A protein surface that mixes hydrocarbon with charge poses a double problem: its nonpolar side chains need covering, while any polar group stripped of water needs a new partner. The site considered here, on Gp47 protein, is such a surface, with leucines and lysines on helices and an assortment of polar and nonpolar residues on loops. The binder is a nanobody, numbered sequentially along its chain. All structures and changes in binding are computed predictions, unconfirmed by measurement.

Target sequence: MNLEEVKESRLNELEKKYKPIIEAYNDTVEMVNSIEIKDNDSIDIIICKLYILTNNVNVTLKLLSKSEYRINNRKVNSSDISEILNSISKKETNQIKAFAKKQFLNNKKKSIKLC

Starting nanobody: QVQLQESGGGLVQAGGSLRVSCAASGRLFFLYSVAWFRQAPGKEREFLAAMTFNDRILYGDSVRGRFTISRDYAKNSVDLQLDGLRPEDTAVYYCAAKLLVGPPNAPGSNFYWGQGTQVTVSS

Computed backbone of the complex, before any changes:
């Protein structure tokens, strides 16, 4: 292995490690900046938008608890938020829902990394 | 998307108190940060107080200790209690709101504004 091959191998390792992180950052910044919350958005869209913006189910719930939104004629709880996010298909075509689902799955992976 | 209407202004003697209220329309008002400003004739709008969408409070230096901001999510309202009023507090009082922003310290074109309520303090 010559010096040019050693350098190329090192640069490929850096790209493999960091490029996905940079792309995820750029994609998330673009999504966050594009979000508009509208009066006629459905509760599941509101939940997705707030989850994208806060990156936290409990913070999303705290914001919604101040609203008049209801699920099954009661105030929204954290199980409702998690269930809505879980119910989104991995093949979802709505860009807001799809992004919220991807973010939720990524956060679950991080919490499972205990061993 | 939100509409704001102020009320509670009027004429009061120096040393007196008033409560001005900002009532909002729209089911998303719970996500808005709200601020109170005032403007006397020939002067720039002055920041008085703000409450963020996540319940953080900020006061302007000239009114700290005399004015108190409060919020009622069930009534979609943000109130400003004006205590220890002085003739120099005479102004039109405005509320302003902006979606999911930190406390606004200066007026901007991106805020939704109410029409204002007149507060007049006699000596």
């Amino acid at each position: 292995m010559n010096l040019e091959e050693v350098k190329e191998s090192r640069l490929n390792e850096l790209e493999k490690k960091y490029k996905p992180i940079i792309e995820a950052y750029n994609d998330t910044v673009e999504m966050v900046n594009s979000i508009e919350i509208k009066d006629n958005d459905s509760i599941d869209i509101i939940i997705c938008k707030l989850y994208i913006l806060t990156n936290n189910v409990n913070v999303t719930l705290k914001l919604l608890s101040k609203s008049e939104y209801r699920i099954n004629n009661r105030k929204v709880n954290s199980s409702d938020i998690s269930e809505i996010l879980n119910s989104i298909s991995k093949k979802e075509t709505n860009q807001i829902k799809a992004f919220a689902k991807k973010q939720f799955l990524n956060n679950k992976k991080k919490s499972i990394k205990l061993c | 998307q939100v509409q704001l209407q102020e009320s509670g202004g009027g004429l009061v003697q120096a040393g007196g108190s008033l409560r001005v209220s900002c009532a909002a329309s729209g089911r998303l008002f719970f996500l808005y940060s709200v601020a109170w400003f005032r403007q006397a004739p020939g002067k720039e709008r002055e920041f008085l107080a703000a409450m963020t969408f996540n319940d953080r409070i900020l006061y302007g230096d000239s009114v700290r200790g005399r004015f108190t901001i409060s919020r009622d999510y069930a009534k979609n309202s943000v109130d400003l209690q004006l205590d220890g009023l002085r003739p120099e507090d005479t102004a039109v009082y405005y509320c302003a709101a902006k979606l999911l922003v930190g406390p606004p310290n200066a007026p901007g074109s991106n805020f939704y504004w109410g029409q204002g309520t007149q507060v007049t303090v006699s000596s």

At the outset, the binder's CDR1 does much of the covering. Arg27 rests against target Asp39 and Tyr69, Leu28 against target residues 37 to 39, Phe30 against target Leu63, Leu64, Lys66, Ser67 and Tyr69, and Leu31 against target Ile37, Leu50 and Leu63. In CDR2, Phe53 touches target Leu63 and makes a backbone hydrogen bond to target Lys66, which also forms a salt bridge with binder Asp55 and packs against framework Tyr73. Each variant is made from, and compared with, the incumbent, the best design so far.

The binder is changed by threonine in place of Leu28, and what follows for predicted binding is enhancement. Leucine offers the target loop only hydrocarbon. Threonine keeps the contact with target Ile37 and hydrogen-bonds to target Asp39 through both backbone and side chain, while binder Arg27 gains a backbone bond to the same aspartate. A small hydroxyl-bearing residue apparently suits this polar spot. The variant becomes the incumbent.

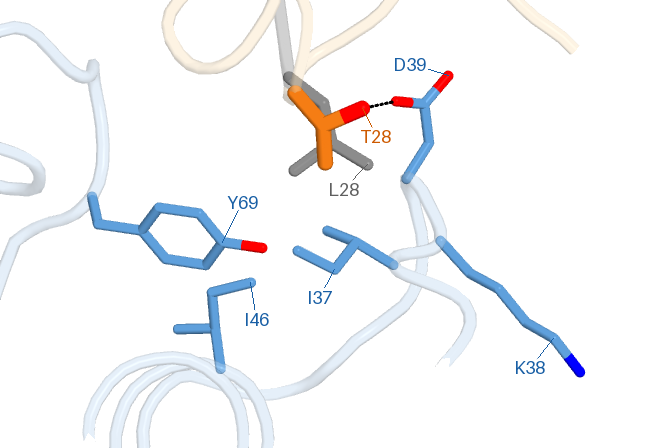
Threonine (orange) in place of Leu28 (gray), with target residues including Ile37, Lys38 and Asp39 in blue. Only one of the repeated predictions is pictured each time, with dashes for its possible hydrogen bonds; some don't hold up in repeat predictions, and the text doesn't count them.

Isoleucine in place of Val101 pushes computed binding essentially nowhere. Neither side chain at this CDR3 position holds a steady contact with the target, so the extra carbon has nothing evident to cover. Valine stays.

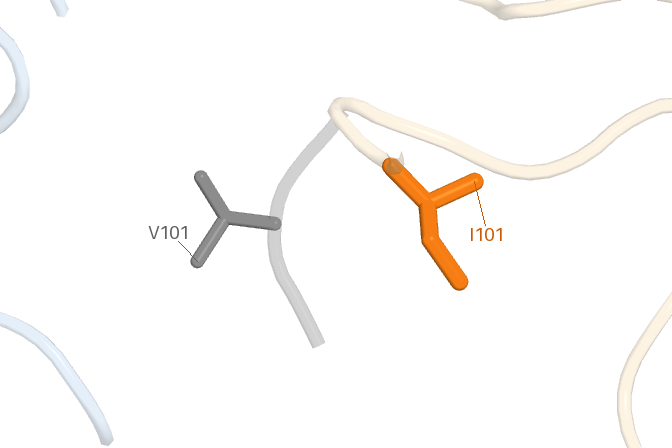
Isoleucine in place of Val101, with the old binder laid onto the new pose and no target residue near enough to draw.

The model estimates that tyrosine in place of Asp55, with histidine in place of Pro103, greatly diminishes binding. No reliable bound arrangement emerges. Tyrosine cannot reproduce the salt bridge to target Lys66, a plausible cause, although losing proline could reshape CDR3 even from a position with no steady target contact. Neither is kept.

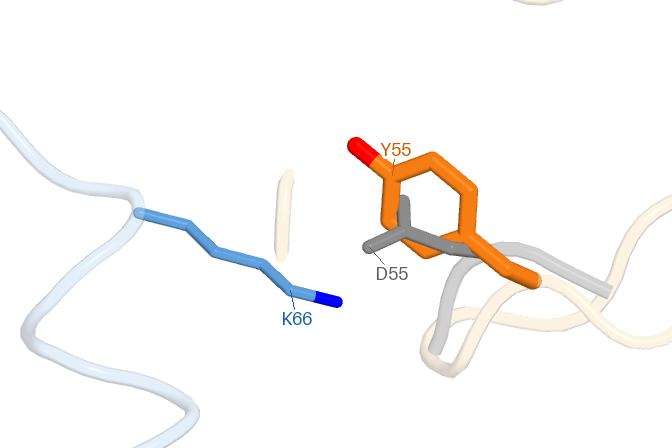
Tyrosine in place of Asp55, shown with target Lys66.

The predicted effect of alanine in place of Arg27 is that binding gets much weaker. The complex can no longer be modelled with confidence. Alanine retains the backbone that bonds to target Asp39, so the loss probably lies in the long, positive side chain that rests on that aspartate and on target Tyr69. Arginine stays.

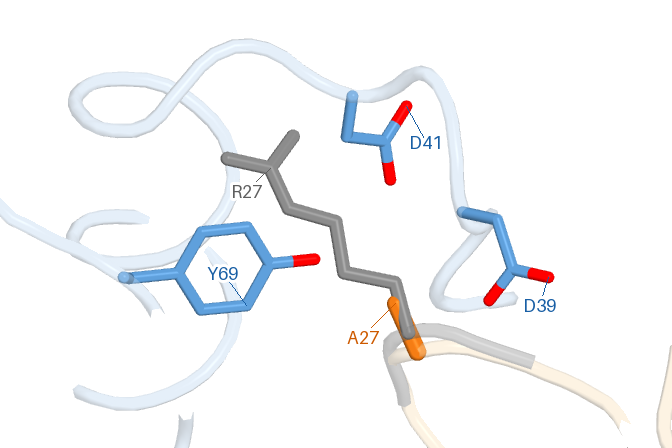
Alanine in place of Arg27, with target Asp39, Asp41 and Tyr69.

With methionine in place of Leu31 and tyrosine in place of Asp55, the computed result is severe impairment. The binder's placement becomes uncertain. Flexible methionine may fit less snugly among target Ile37, Leu50 and Leu63, but the salt bridge is also gone, so methionine cannot be judged separately. The incumbent stands.

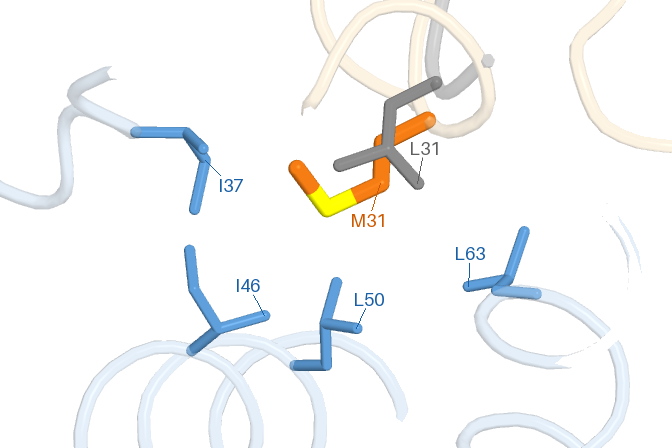
Methionine in place of Leu31, among target Ile37, Ile46, Leu50 and Leu63.

Methionine in place of Asn54, together with alanine in place of Val101, pushes predicted binding upward. Asparagine only grazes target Lys66, whereas methionine lies along the target helix at Val59, Lys62 and Leu63. Position 101 still makes no steady contact. The added nonpolar cover is the likelier explanation, though the mutations are not tested apart. Both enter the incumbent.

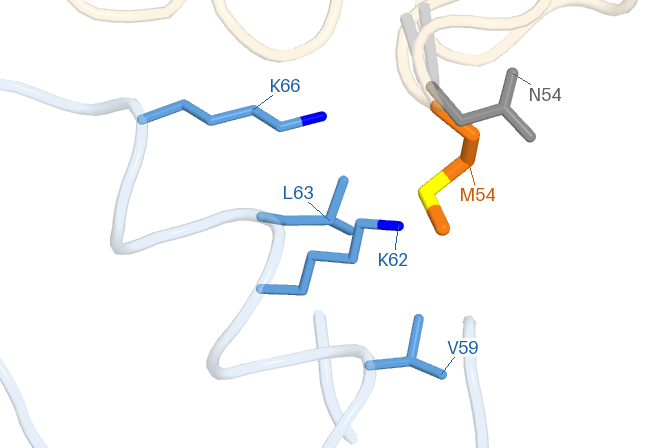
Methionine in place of Asn54, with target Val59, Lys62, Leu63 and Lys66.

By the model's estimate, proline in place of Leu99 and valine in place of Leu100 diminish binding. Both CDR3 leucines brush target Ile37, and Leu100 also brushes target Leu53. Proline loses its contact, and the shorter valine keeps only the one with Ile37. Reduced reach or a stiffened backbone may be responsible. The pair is dropped.

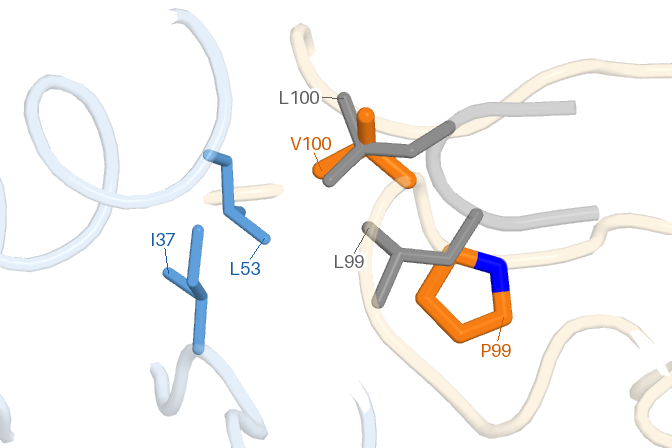
Proline in place of Leu99 and valine in place of Leu100, near target Ile37 and Leu53.

The expected effect of lysine in place of Arg27, aspartate in place of Thr28 and tyrosine in place of Leu99 is far weaker binding. Lysine shifts toward target Glu68 and Tyr69, and all the hydrogen bonds from positions 27 and 28 to target Asp39 vanish, perhaps because the new aspartate repels it. Binder Phe30 also loses target Leu64. Tyrosine's light contacts and firmer packing of binder Leu100 on target Leu53 evidently do not compensate. The incumbent remains.

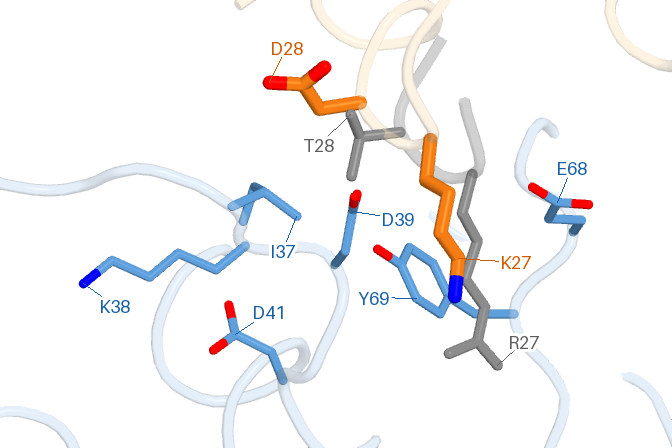
Lysine in place of Arg27 and aspartate in place of Thr28, with target Ile37, Asp39, Glu68 and Tyr69.

The binder is changed by glycine in place of Phe30 and tyrosine in place of Leu99, with heavy impairment predicted. No trustworthy complex results. Glycine removes the ring spanning the target from Leu63 to Tyr69, presumably the larger disturbance, though tyrosine may contribute. Both are discarded.

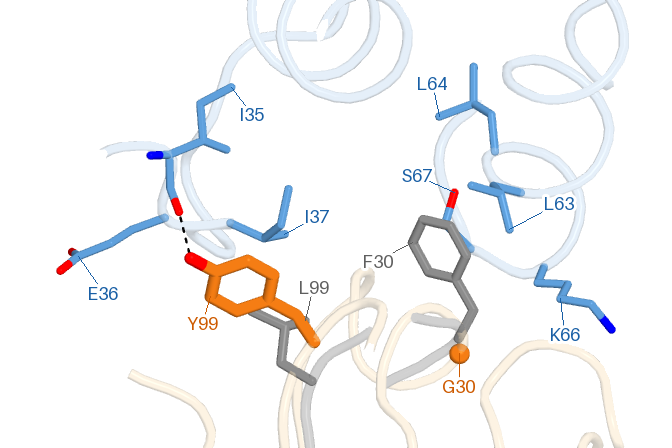
Glycine in place of Phe30 and tyrosine in place of Leu99, with target Ile37, Leu63, Leu64 and Lys66.

Tryptophan in place of Phe53, with glutamate in place of Asp55, pushes modelled binding downward. Packing on target Leu63 and the salt bridge both survive, but the backbone bond from position 53 to target Lys66 is lost, as is binder Met54's contact with target Lys62. The two larger side chains may nudge CDR2 out of position. Neither is retained.

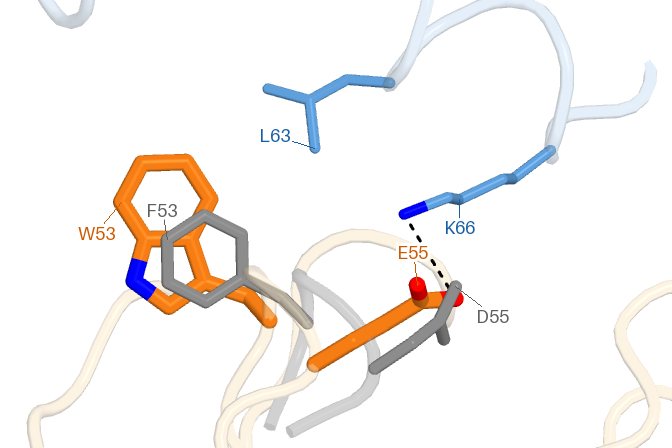
Tryptophan in place of Phe53 and glutamate in place of Asp55, with target Leu63 and Lys66.

The model estimates that tyrosine in place of both Phe30 and Leu100 sharply diminishes binding. It finds no dependable docking. A hydroxyl at position 30 may be costly to bury beside the target's leucines, or the ring at 100 may be too bulky; the variant cannot distinguish these. The incumbent holds.

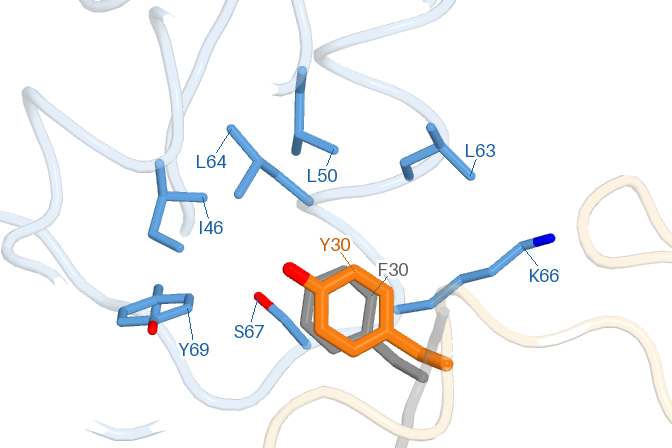
Tyrosine in place of Phe30, with target Leu50, Leu63, Leu64 and Tyr69.

With histidine in place of Arg27, lysine in place of Thr28 and tyrosine in place of Asp55, binding is predicted to get much weaker. The bound geometry is unresolved. The side chains meeting target Asp39 and the charge meeting target Lys66 are all replaced at once, so blame cannot be divided. None is kept.

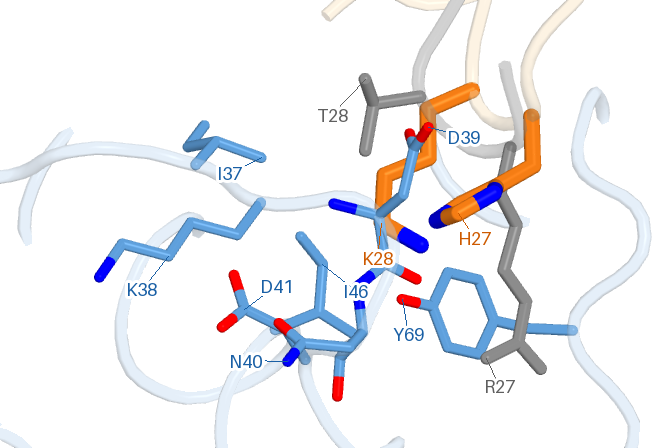
Histidine in place of Arg27 and lysine in place of Thr28, laid onto the earlier design's pose near target Ile37, Asp39 and Tyr69.

Alanine in place of Gly26, tyrosine in place of Arg27 and serine in place of Phe30 bring a large computed impairment. The model cannot settle on a complex. Gly26 only skims target Asp39, so losing the arginine and the phenylalanine ring seems more consequential, although glycine's flexibility could matter too. The variant is set aside.

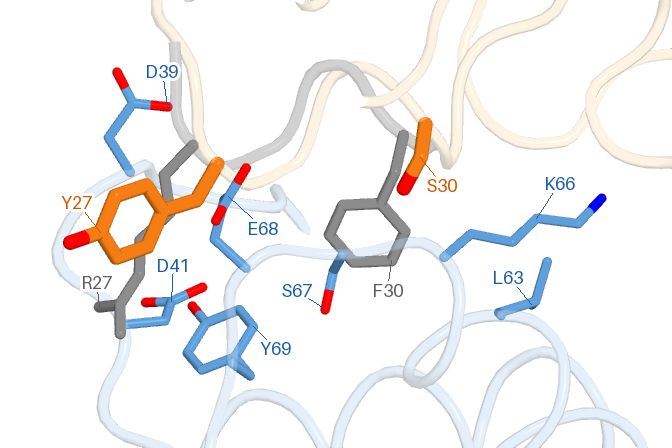
Tyrosine in place of Arg27 and serine in place of Phe30, with target Asp39, Leu63, Lys66 and Tyr69.

Isoleucine in place of Phe53, glutamate in place of Arg56 and glutamine in place of Leu99 push predicted binding upward. Isoleucine preserves both the packing on target Leu63 and the backbone bond to target Lys66. Glutamine packs on target Ile37 and hydrogen-bonds to its backbone, which a leucine side chain cannot do. Binder Leu100 settles onto target Ile37 and Leu53, while binder Arg27 gives up its packing on target Asp39. Position 56 has no steady contact before or after. Closer engagement of CDR3 is a reasonable explanation, but no mutation is isolated. All three join the incumbent.

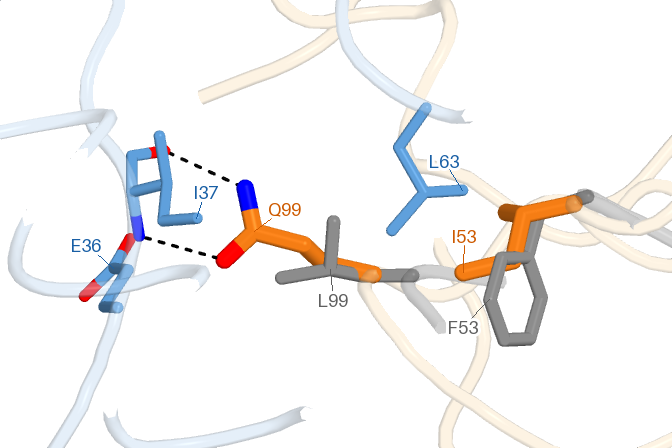
Isoleucine in place of Phe53 and glutamine in place of Leu99, with target Glu36, Ile37 and Leu63.

In the model, tyrosine in place of Phe30, glycine in place of Ile53 and leucine in place of Asp55 greatly diminish binding. No convincing fit is found. Two side chains covering target Leu63 change and the partner charge for target Lys66 disappears, any of which might be the cause. The incumbent is unchanged.

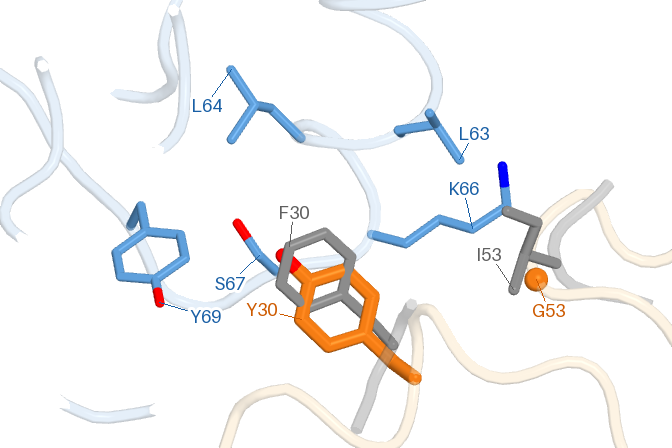
Tyrosine in place of Phe30 and glycine in place of Ile53, with target Leu63, Leu64, Lys66 and Tyr69.

The predicted effect of asparagine in place of Gly26, leucine in place of Thr28 and serine in place of Phe30 is much weaker binding. Asparagine gains a hydrogen bond to target Asp39, but those from positions 27 and 28 are lost, and leucine makes only glancing contacts. Serine keeps target Lys66 and Ser67 while releasing Leu63, Leu64 and Tyr69. Binder Met54's packing on target Val59 seems small recompense. These mutations are dropped.

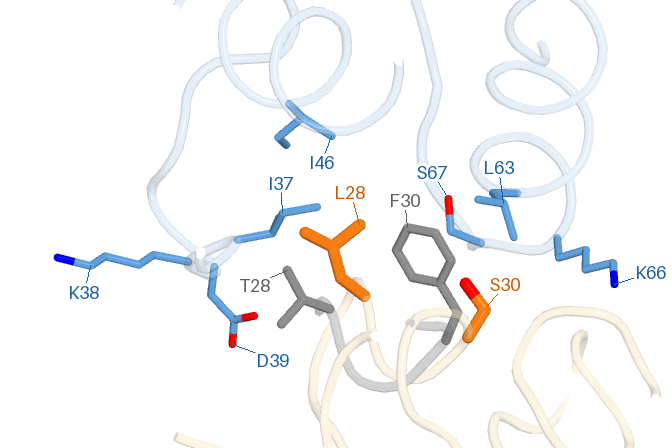
Leucine in place of Thr28 and serine in place of Phe30, with target Ile37, Asp39, Leu63 and Lys66.

The best design overall carries Thr28, Ile53, Met54, Glu56, Gln99 and Ala101. It is predicted to bind far better than the starting nanobody, with a confidently modelled interface.

Final nanobody: QVQLQESGGGLVQAGGSLRVSCAASGRTFFLYSVAWFRQAPGKEREFLAAMTIMDEILYGDSVRGRFTISRDYAKNSVDLQLDGLRPEDTAVYYCAAKQLAGPPNAPGSNFYWGQGTQVTVSS

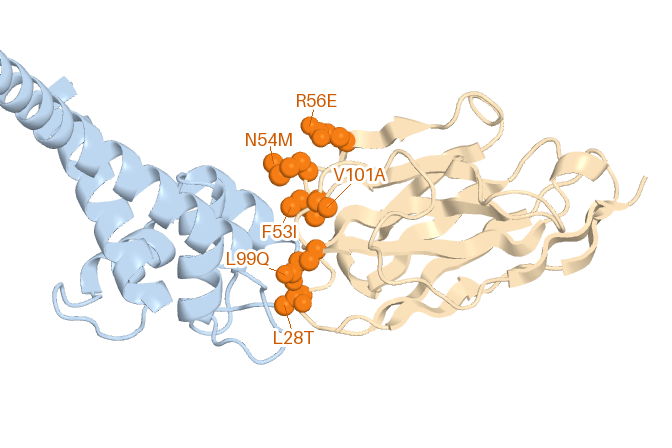
The final complex, with the target pale blue, the binder pale orange and side chains that differ from the start as orange spheres.

The predictions favor a binder that covers this target's nonpolar patch and pairs with the polar groups around it. Binder Phe30 and Leu31 supply the central cover around target Leu63, extended by isoleucine at 53, methionine at 54 and leucine at 100. The target's loops favor arginine at binder position 27 against Tyr69, threonine at 28 bonding to Asp39, and glutamine at 99 reaching the backbone of Ile37. Target Lys66 is best met by aspartate at 55, with binder Tyr73 alongside.

The predictions disfavor replacing Arg27 or Phe30, putting a charge at 28, removing the charge at 55, and enlarging 53 and 55 together. Most of these cautions rest on combined mutations; only the benefit of threonine at 28, the cost of alanine at 27 and the neutrality of isoleucine at 101 are seen in isolation.